Designing a minibinder for a Terrihabitans DUF192 protein

The target was a DUF192 domain-containing protein from Terrihabitans.

Target sequence: MTVAAQAAGFSPLTIETKSGAHAFQVEVAADDTTRATGLMYRRTLDADKGMLFDFGRTQPVAMWMQNTYVALDMVFILPDGTVHRVEDHTTPLSTRSIESGVDVRYVLELPAGTADRIGIVRGSKVKHAIIGK

Starting binder: DDEEDYKNVSPEELKELKRIAKKIAKIFKKLDLTDEERFKLFVKLAGAYGVKEFFYHVLYKLAMKLFKQ

Predicted complex (target, then binder):
């Protein structure tokens, strides 16, 4: 029985960095409404939690902190799961656009400071059931 | 009032976004919605108007500026 897999729609995600493999439980945002809402209105985000955005195809992406109270690290991810760019320590409630800079397919949002803590950089690898499909 | 966000939008795109933002703001003024309900309605309307998701932040800011006038 996989109780963790049934709790609030979380699924396992792994980030491989030079410091090793790091496990997270993520919600997946894969439709227009879920992506647009993201982590808005959340009061907390546990250190092992995040949200994986799937844009359905490779394209330019713009993210923001509208209505978002928790500070985040935003990880921009190519179709094969390779990290292209990290925007760390985003400002809560900022309406400034944070753009991918190139075409990407996924964005992973994590608690602010996670990227520094585990060493997420360009070239890091993100693994999840939906990546590469 | 974030002019930085608008300078990455062509004049033609901005004109269309402003037109759509006026329509969305008019709808918002007729309803008594919470902030969360309003944002969810915004996403549905933006999709119905065919606005690319990349421009949602520009459209939302334009609509909310007009709504709060």

Every structure described here, and every gain, loss or tie in binding, was computed rather than measured.

Trial 1. Binder Glu53, in helix 4, was changed to Pro. The glutamate had rested against target Arg35 and Phe55, forming a salt bridge with Arg35 despite the like charge of target Asp32 nearby. Here the mutation sharply lowered predicted binding. No reliable pose emerged, but proline cannot keep the salt bridge and may also have disturbed the helix.

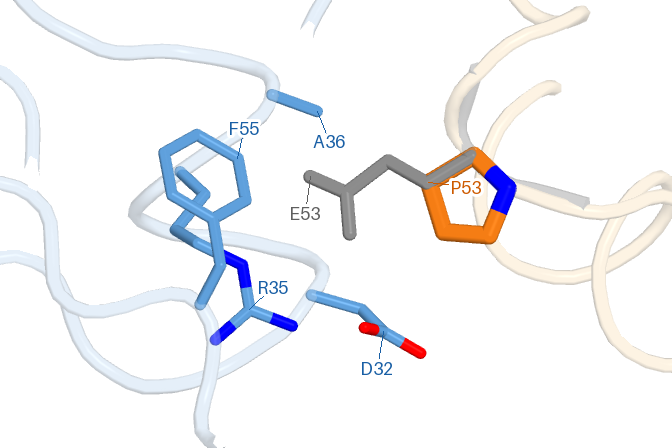
Binder Glu53 to Pro, with the old side chain in gray, the new one in orange, and target Asp32, Arg35, Ala36 and Phe55 in blue. Dashes in these pictures mark polar contacts in a single prediction; the text counts only contacts that most of the models share.

Trial 2. The binder took Asn8 to Lys, Tyr60 to Leu and Lys61 to Ser. Loop residue Asn8 had grazed target Glu99, while in helix 4, Tyr60 had touched target Trp64 and Gln66, and Lys61 target Trp64 and Thr95. So here was the deal with this variant: it was predicted to bind worse. Its placement was uncertain, though smaller side chains may have covered Trp64 less well.

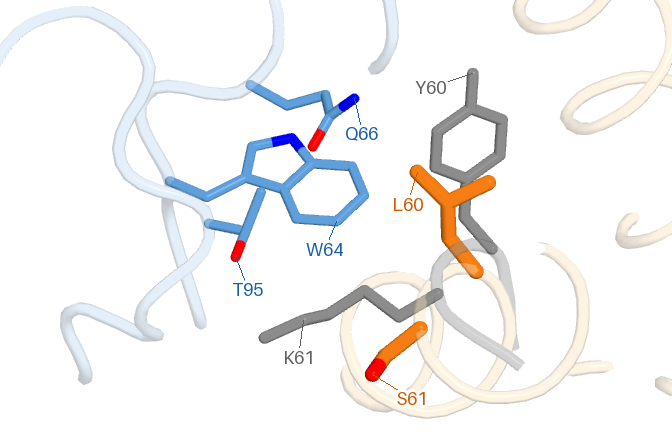
Binder Tyr60 to Leu and Lys61 to Ser, with target Trp64, Gln66 and Thr95.

Trial 3. Binder Glu53, the salt-bridge partner of target Arg35, became Lys. After this mutation, predicted affinity was much lower. The binder could not be placed with confidence, and a likely cause was that attraction to Arg35 had turned into repulsion.

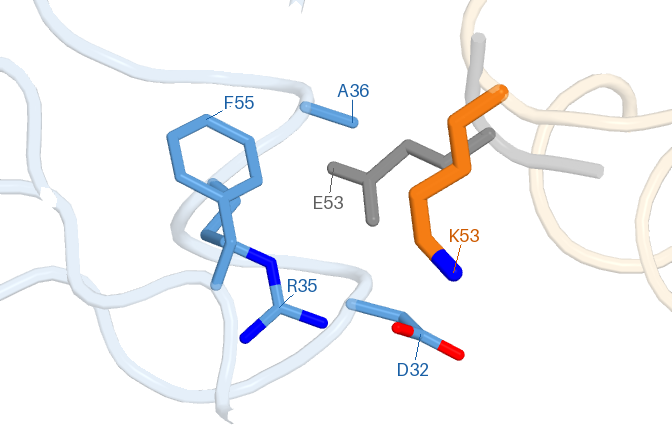
Binder Glu53 to Lys, with target Asp32, Arg35 and Phe55.

Trial 4. Binder Phe54, in helix 4, became Tyr. Its ring had lain against target Pro60, Val61, Ala62 and Glu99. Here the mutation raised predicted binding, and Tyr54 entered the running best. Tyrosine kept those contacts and added a hydrogen bond to Glu99, so its hydroxyl probably suited the polar edge of an otherwise greasy patch.

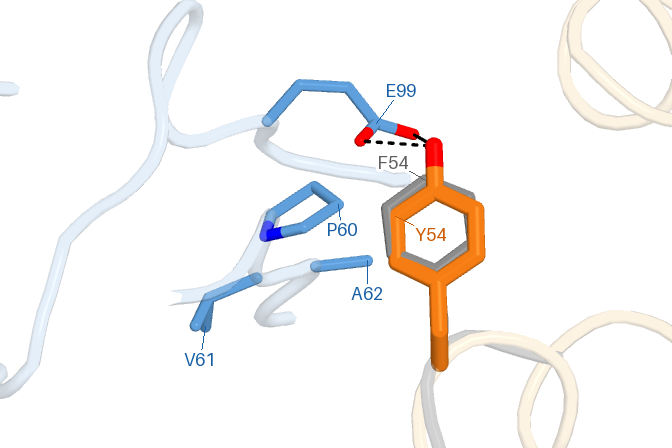
Binder Phe54 to Tyr, with target Pro60, Val61, Ala62 and Glu99.

Trial 5. The binder took Glu4 to Asp, Glu53 to Pro and Lys68 to Glu. Glu4, in helix 1, had formed a salt bridge with target Arg96, as Glu53 had with target Arg35; Lys68, in helix 4, had no lasting contact. This variant was predicted to bind far worse. It had no dependable pose, and the proline, already damaging alone, could have accounted for the drop.

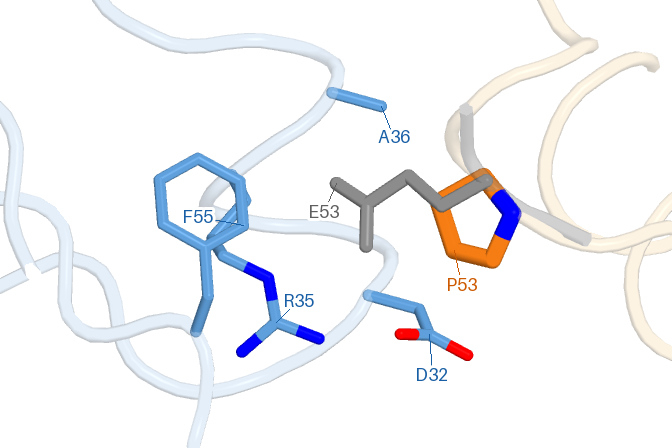
Binder Glu53 to Pro, with target Asp32, Arg35 and Phe55.

Trial 6. Binder Glu53, which lay against target Arg35 and Phe55, became Arg. After this mutation, computed affinity was far lower. The arginine hydrogen-bonded to the backbone of target Ala62, while binder Lys61 came away from target Trp64. As with lysine, a positive charge seemed a poor substitute for the salt bridge.

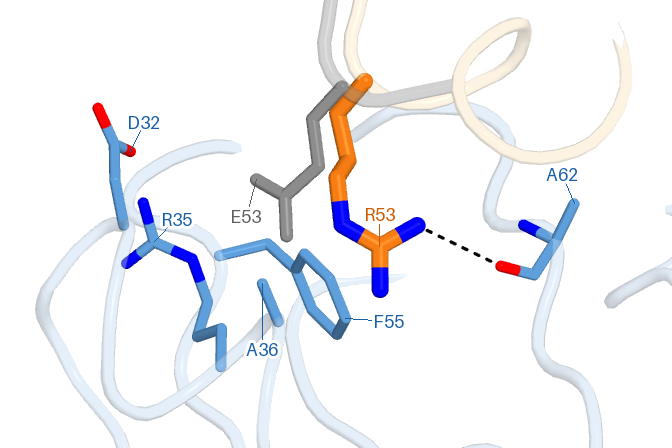
Binder Glu53 to Arg, with target Asp32, Arg35, Phe55 and Ala62.

Trial 7. Binder Glu36, which leaned on target Tyr41 from helix 3, became Arg. Here the mutation raised predicted binding, and Arg36 joined Tyr54 in the running best. It still touched Tyr41, so the contacts alone did not explain the gain. Arginine's flat, positive tip often pairs well with aromatic rings, which may have helped.

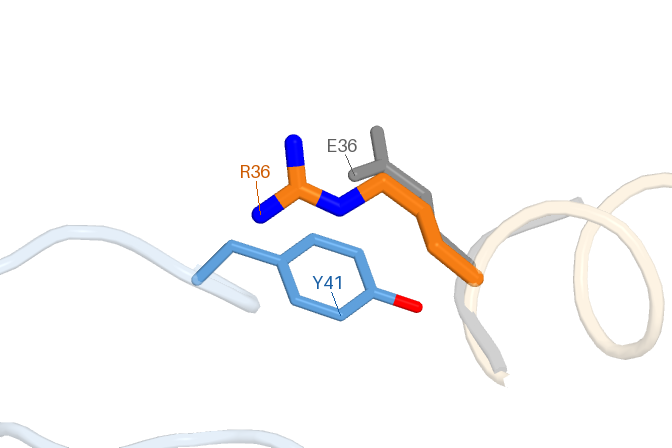
Binder Glu36 to Arg, with target Tyr41.

Trial 8. Binder Gly47, a helix 3 residue with no persistent target contact, became Ser. So here was the deal with the serine variant: it was predicted to bind about the same, and it was not kept. Ser47 hydrogen-bonded to target Asp32, but binder Phe39 lost touch with target Trp64, perhaps cancelling the benefit.

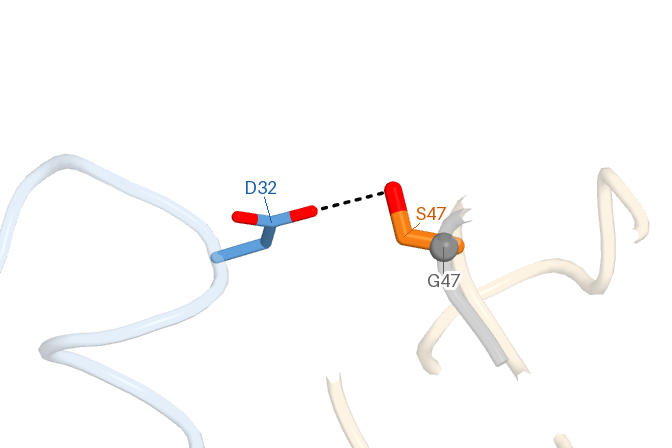
Binder Gly47 to Ser, with target Asp32.

Trial 9. Binder His57, in helix 4, became Asn. The histidine had nestled against target Trp64 and Ser97, hydrogen-bonding to the latter. After this mutation, predicted affinity was much lower. No trustworthy pose remained. Asparagine can also form hydrogen bonds, so the ring's reach and packing surface were probably what it lacked.

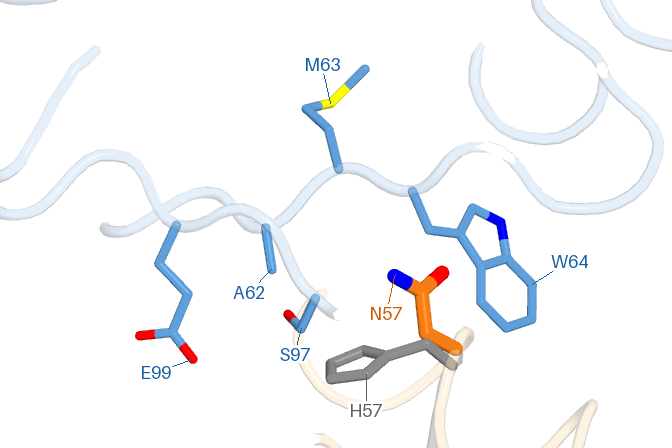
Binder His57 to Asn, with target Ala62, Trp64 and Ser97.

Trial 10. Binder Glu53, paired with target Arg35 and close to target Asp32, became Asn. Here the mutation lowered predicted binding. Asn53 held Arg35 with a hydrogen bond but gave up the salt bridge and the packing on target Phe55. Those losses apparently outweighed any relief from repulsion by Asp32.

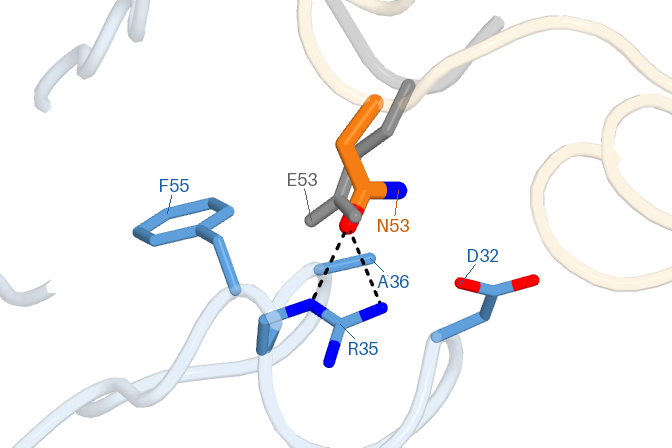
Binder Glu53 to Asn, with target Asp32, Arg35 and Phe55.

Trial 11. Binder helix 4 took Glu53 to Tyr, Tyr56 to Met and His57 to Ile. Glu53 had paired with target Arg35, Tyr56 had brushed target Asp32, and His57 had met target Trp64 and Ser97. This variant was expected to bind worse. Tyr53 lay against target Arg35 and Phe55, Met56 found no steady partner, and Ile57 spread across target Ala62, Met63, Trp64 and Ser97. Trading a salt bridge and a hydrogen bond for packing may have hurt, though no single mutation could be blamed.

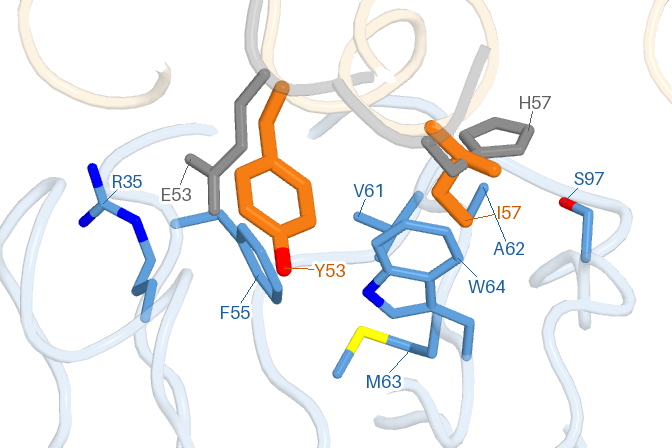
Binder His57 to Ile and Glu53 to Tyr, with target Arg35, Phe55, Trp64 and Ser97.

Trial 12. Binder Lys61, which touched target Trp64 and hydrogen-bonded to the backbone of target Thr95, became Asn. After this mutation, modelled affinity was lower. Asn61 kept the backbone bond but not the Trp64 contact, and binder His57 lost its hydrogen bond to target Ser97. Lysine's longer chain may have helped seat the helix.

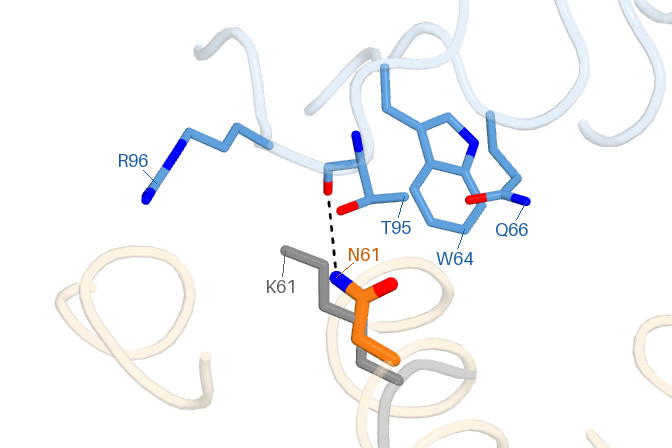
Binder Lys61 to Asn, with target Trp64 and Thr95.

Trial 13. The binder took Glu4 to Val, Arg36 to Gly and Tyr54 to Phe. Glu4 had skimmed target Arg96, Arg36 had rested on target Tyr41, and Tyr54 had hydrogen-bonded to target Glu99. Here the mutations greatly lowered predicted binding. Val4 made no lasting contact, Gly36 hardly reached Tyr41, and Phe54 packed without the hydrogen bond. Removing both earlier gains probably contributed, and glycine may also have loosened helix 3.

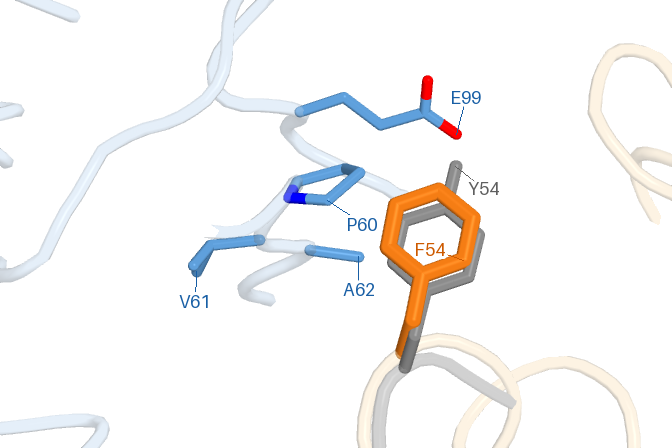
Binder Tyr54 to Phe, with target Pro60, Val61, Ala62 and Glu99.

Trial 14. Binder Lys52, a loop residue with no regular partner on the target, became Asn. So here was the deal with this variant: it was predicted to bind about the same, and the running best stood. Asn52 only grazed target Arg57, likely too lightly to matter.

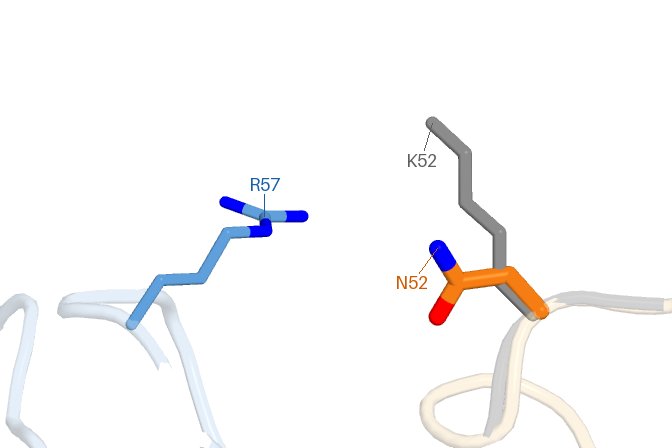
Binder Lys52 to Asn, with target Arg57.

Trial 15. The binder took Gly47 to Ser, Lys52 to Asn and Glu53 to Asn. Of the old residues, only Glu53 had steadily touched the target, at Arg35 and Phe55. After these mutations, predicted affinity was higher, and all three entered the running best. Ser47, Asn52 and Asn53 hydrogen-bonded to target Asp32, Gln59 and Arg35, respectively. Binder Val43 also reached target Thr33, while binder Tyr60 left target Gln66. Singly, these mutations had been neutral or harmful, so the gain belonged to the combination. Perhaps removing the negative charge near Asp32 paid off once neighboring hydrogen bonds could replace the salt bridge.

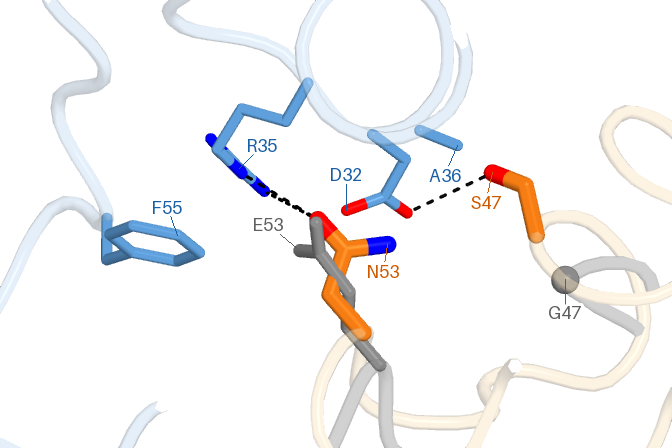
Binder Glu53 to Asn and Gly47 to Ser, with target Asp32, Arg35 and Phe55.

Trial 16. Binder Asn52, which hydrogen-bonded to target Gln59 from its loop, became Gln. Here the mutation lowered computed binding. Gln52 lost that bond and merely brushed target Arg57. Both side chains end in an amide, so the extra carbon probably pushed it out of position.

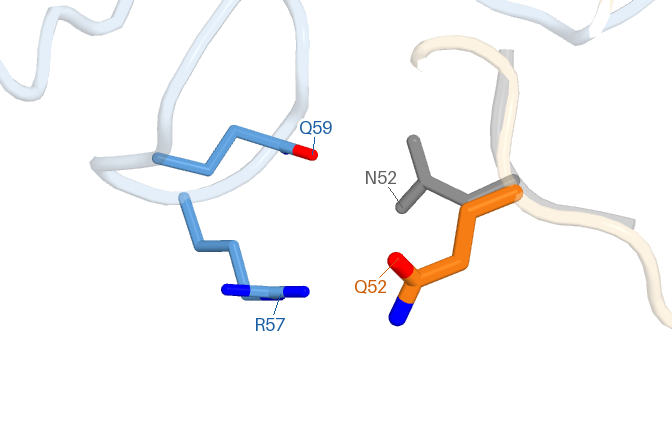
Binder Asn52 to Gln, with target Arg57 and Gln59.

Trial 17. The binder took Phe39 to Met, Val43 to Ala and Asn53 to Leu. From helix 3, Phe39 had touched target Met40 and Trp64, and Val43 target Thr33 and Ala36; Asn53 had hydrogen-bonded to target Arg35. This variant was predicted to bind far worse. Met39 touched target Ala36 and Met40, Ala43 target Asp32 and Thr33, and Leu53 target Phe55. The hydrogen bonds to target Arg35 and Gln59 disappeared, and added packing by binder Tyr60 and Lys61 apparently could not compensate. Each mutation's share remained unclear.

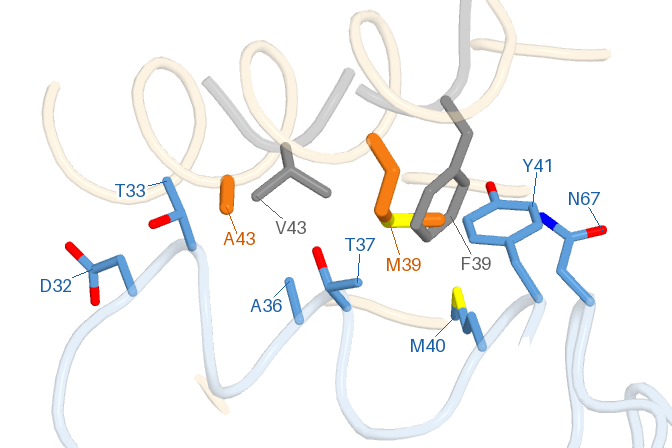
Binder Phe39 to Met and Val43 to Ala, with target Asp32, Thr33, Ala36 and Met40.

The best design overall came from trial 15 and carried Glu36 to Arg, Gly47 to Ser, Lys52 to Asn, Glu53 to Asn and Phe54 to Tyr. It was predicted to bind far better than the starting binder, with a confidently modelled interface.

Final binder: DDEEDYKNVSPEELKELKRIAKKIAKIFKKLDLTDRERFKLFVKLASAYGVNNYFYHVLYKLAMKLFKQ

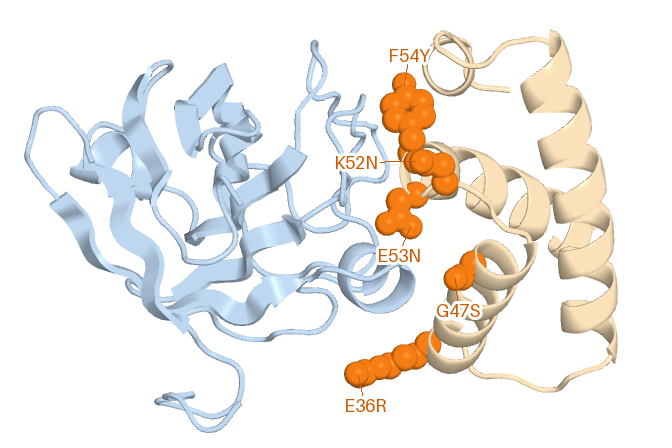
The final complex, with the target in pale blue, the binder in pale orange, and side chains that differ from the start as orange spheres.

The predictions favored a binder that met this target with helices 3 and 4. On helix 4, that meant Tyr54, with a ring for target Pro60, Val61 and Ala62 and a hydroxyl for target Glu99. It also meant the rings of His57 and Tyr60 against target Trp64, a hydrogen bond from His57 to target Ser97, and a long Lys61 reaching target Thr95. On helix 3, Arg36 was preferred to glutamate beside target Tyr41. Hydrophobic Phe39 covered target Met40 and Trp64, and Val43 covered target Thr33 and Ala36, though neither was varied alone.

Where those helices joined, the predictions favored small, neutral hydrogen-bonding residues as a set: binder Ser47, Asn52 and Asn53 facing target Asp32, Gln59 and Arg35. Without the other two, position 53 did better as glutamate. The predictions argued against proline or a positive charge at binder position 53, a longer amide at 52, asparagine at 57 or 61, and combinations that gave up well-placed polar contacts for packing alone.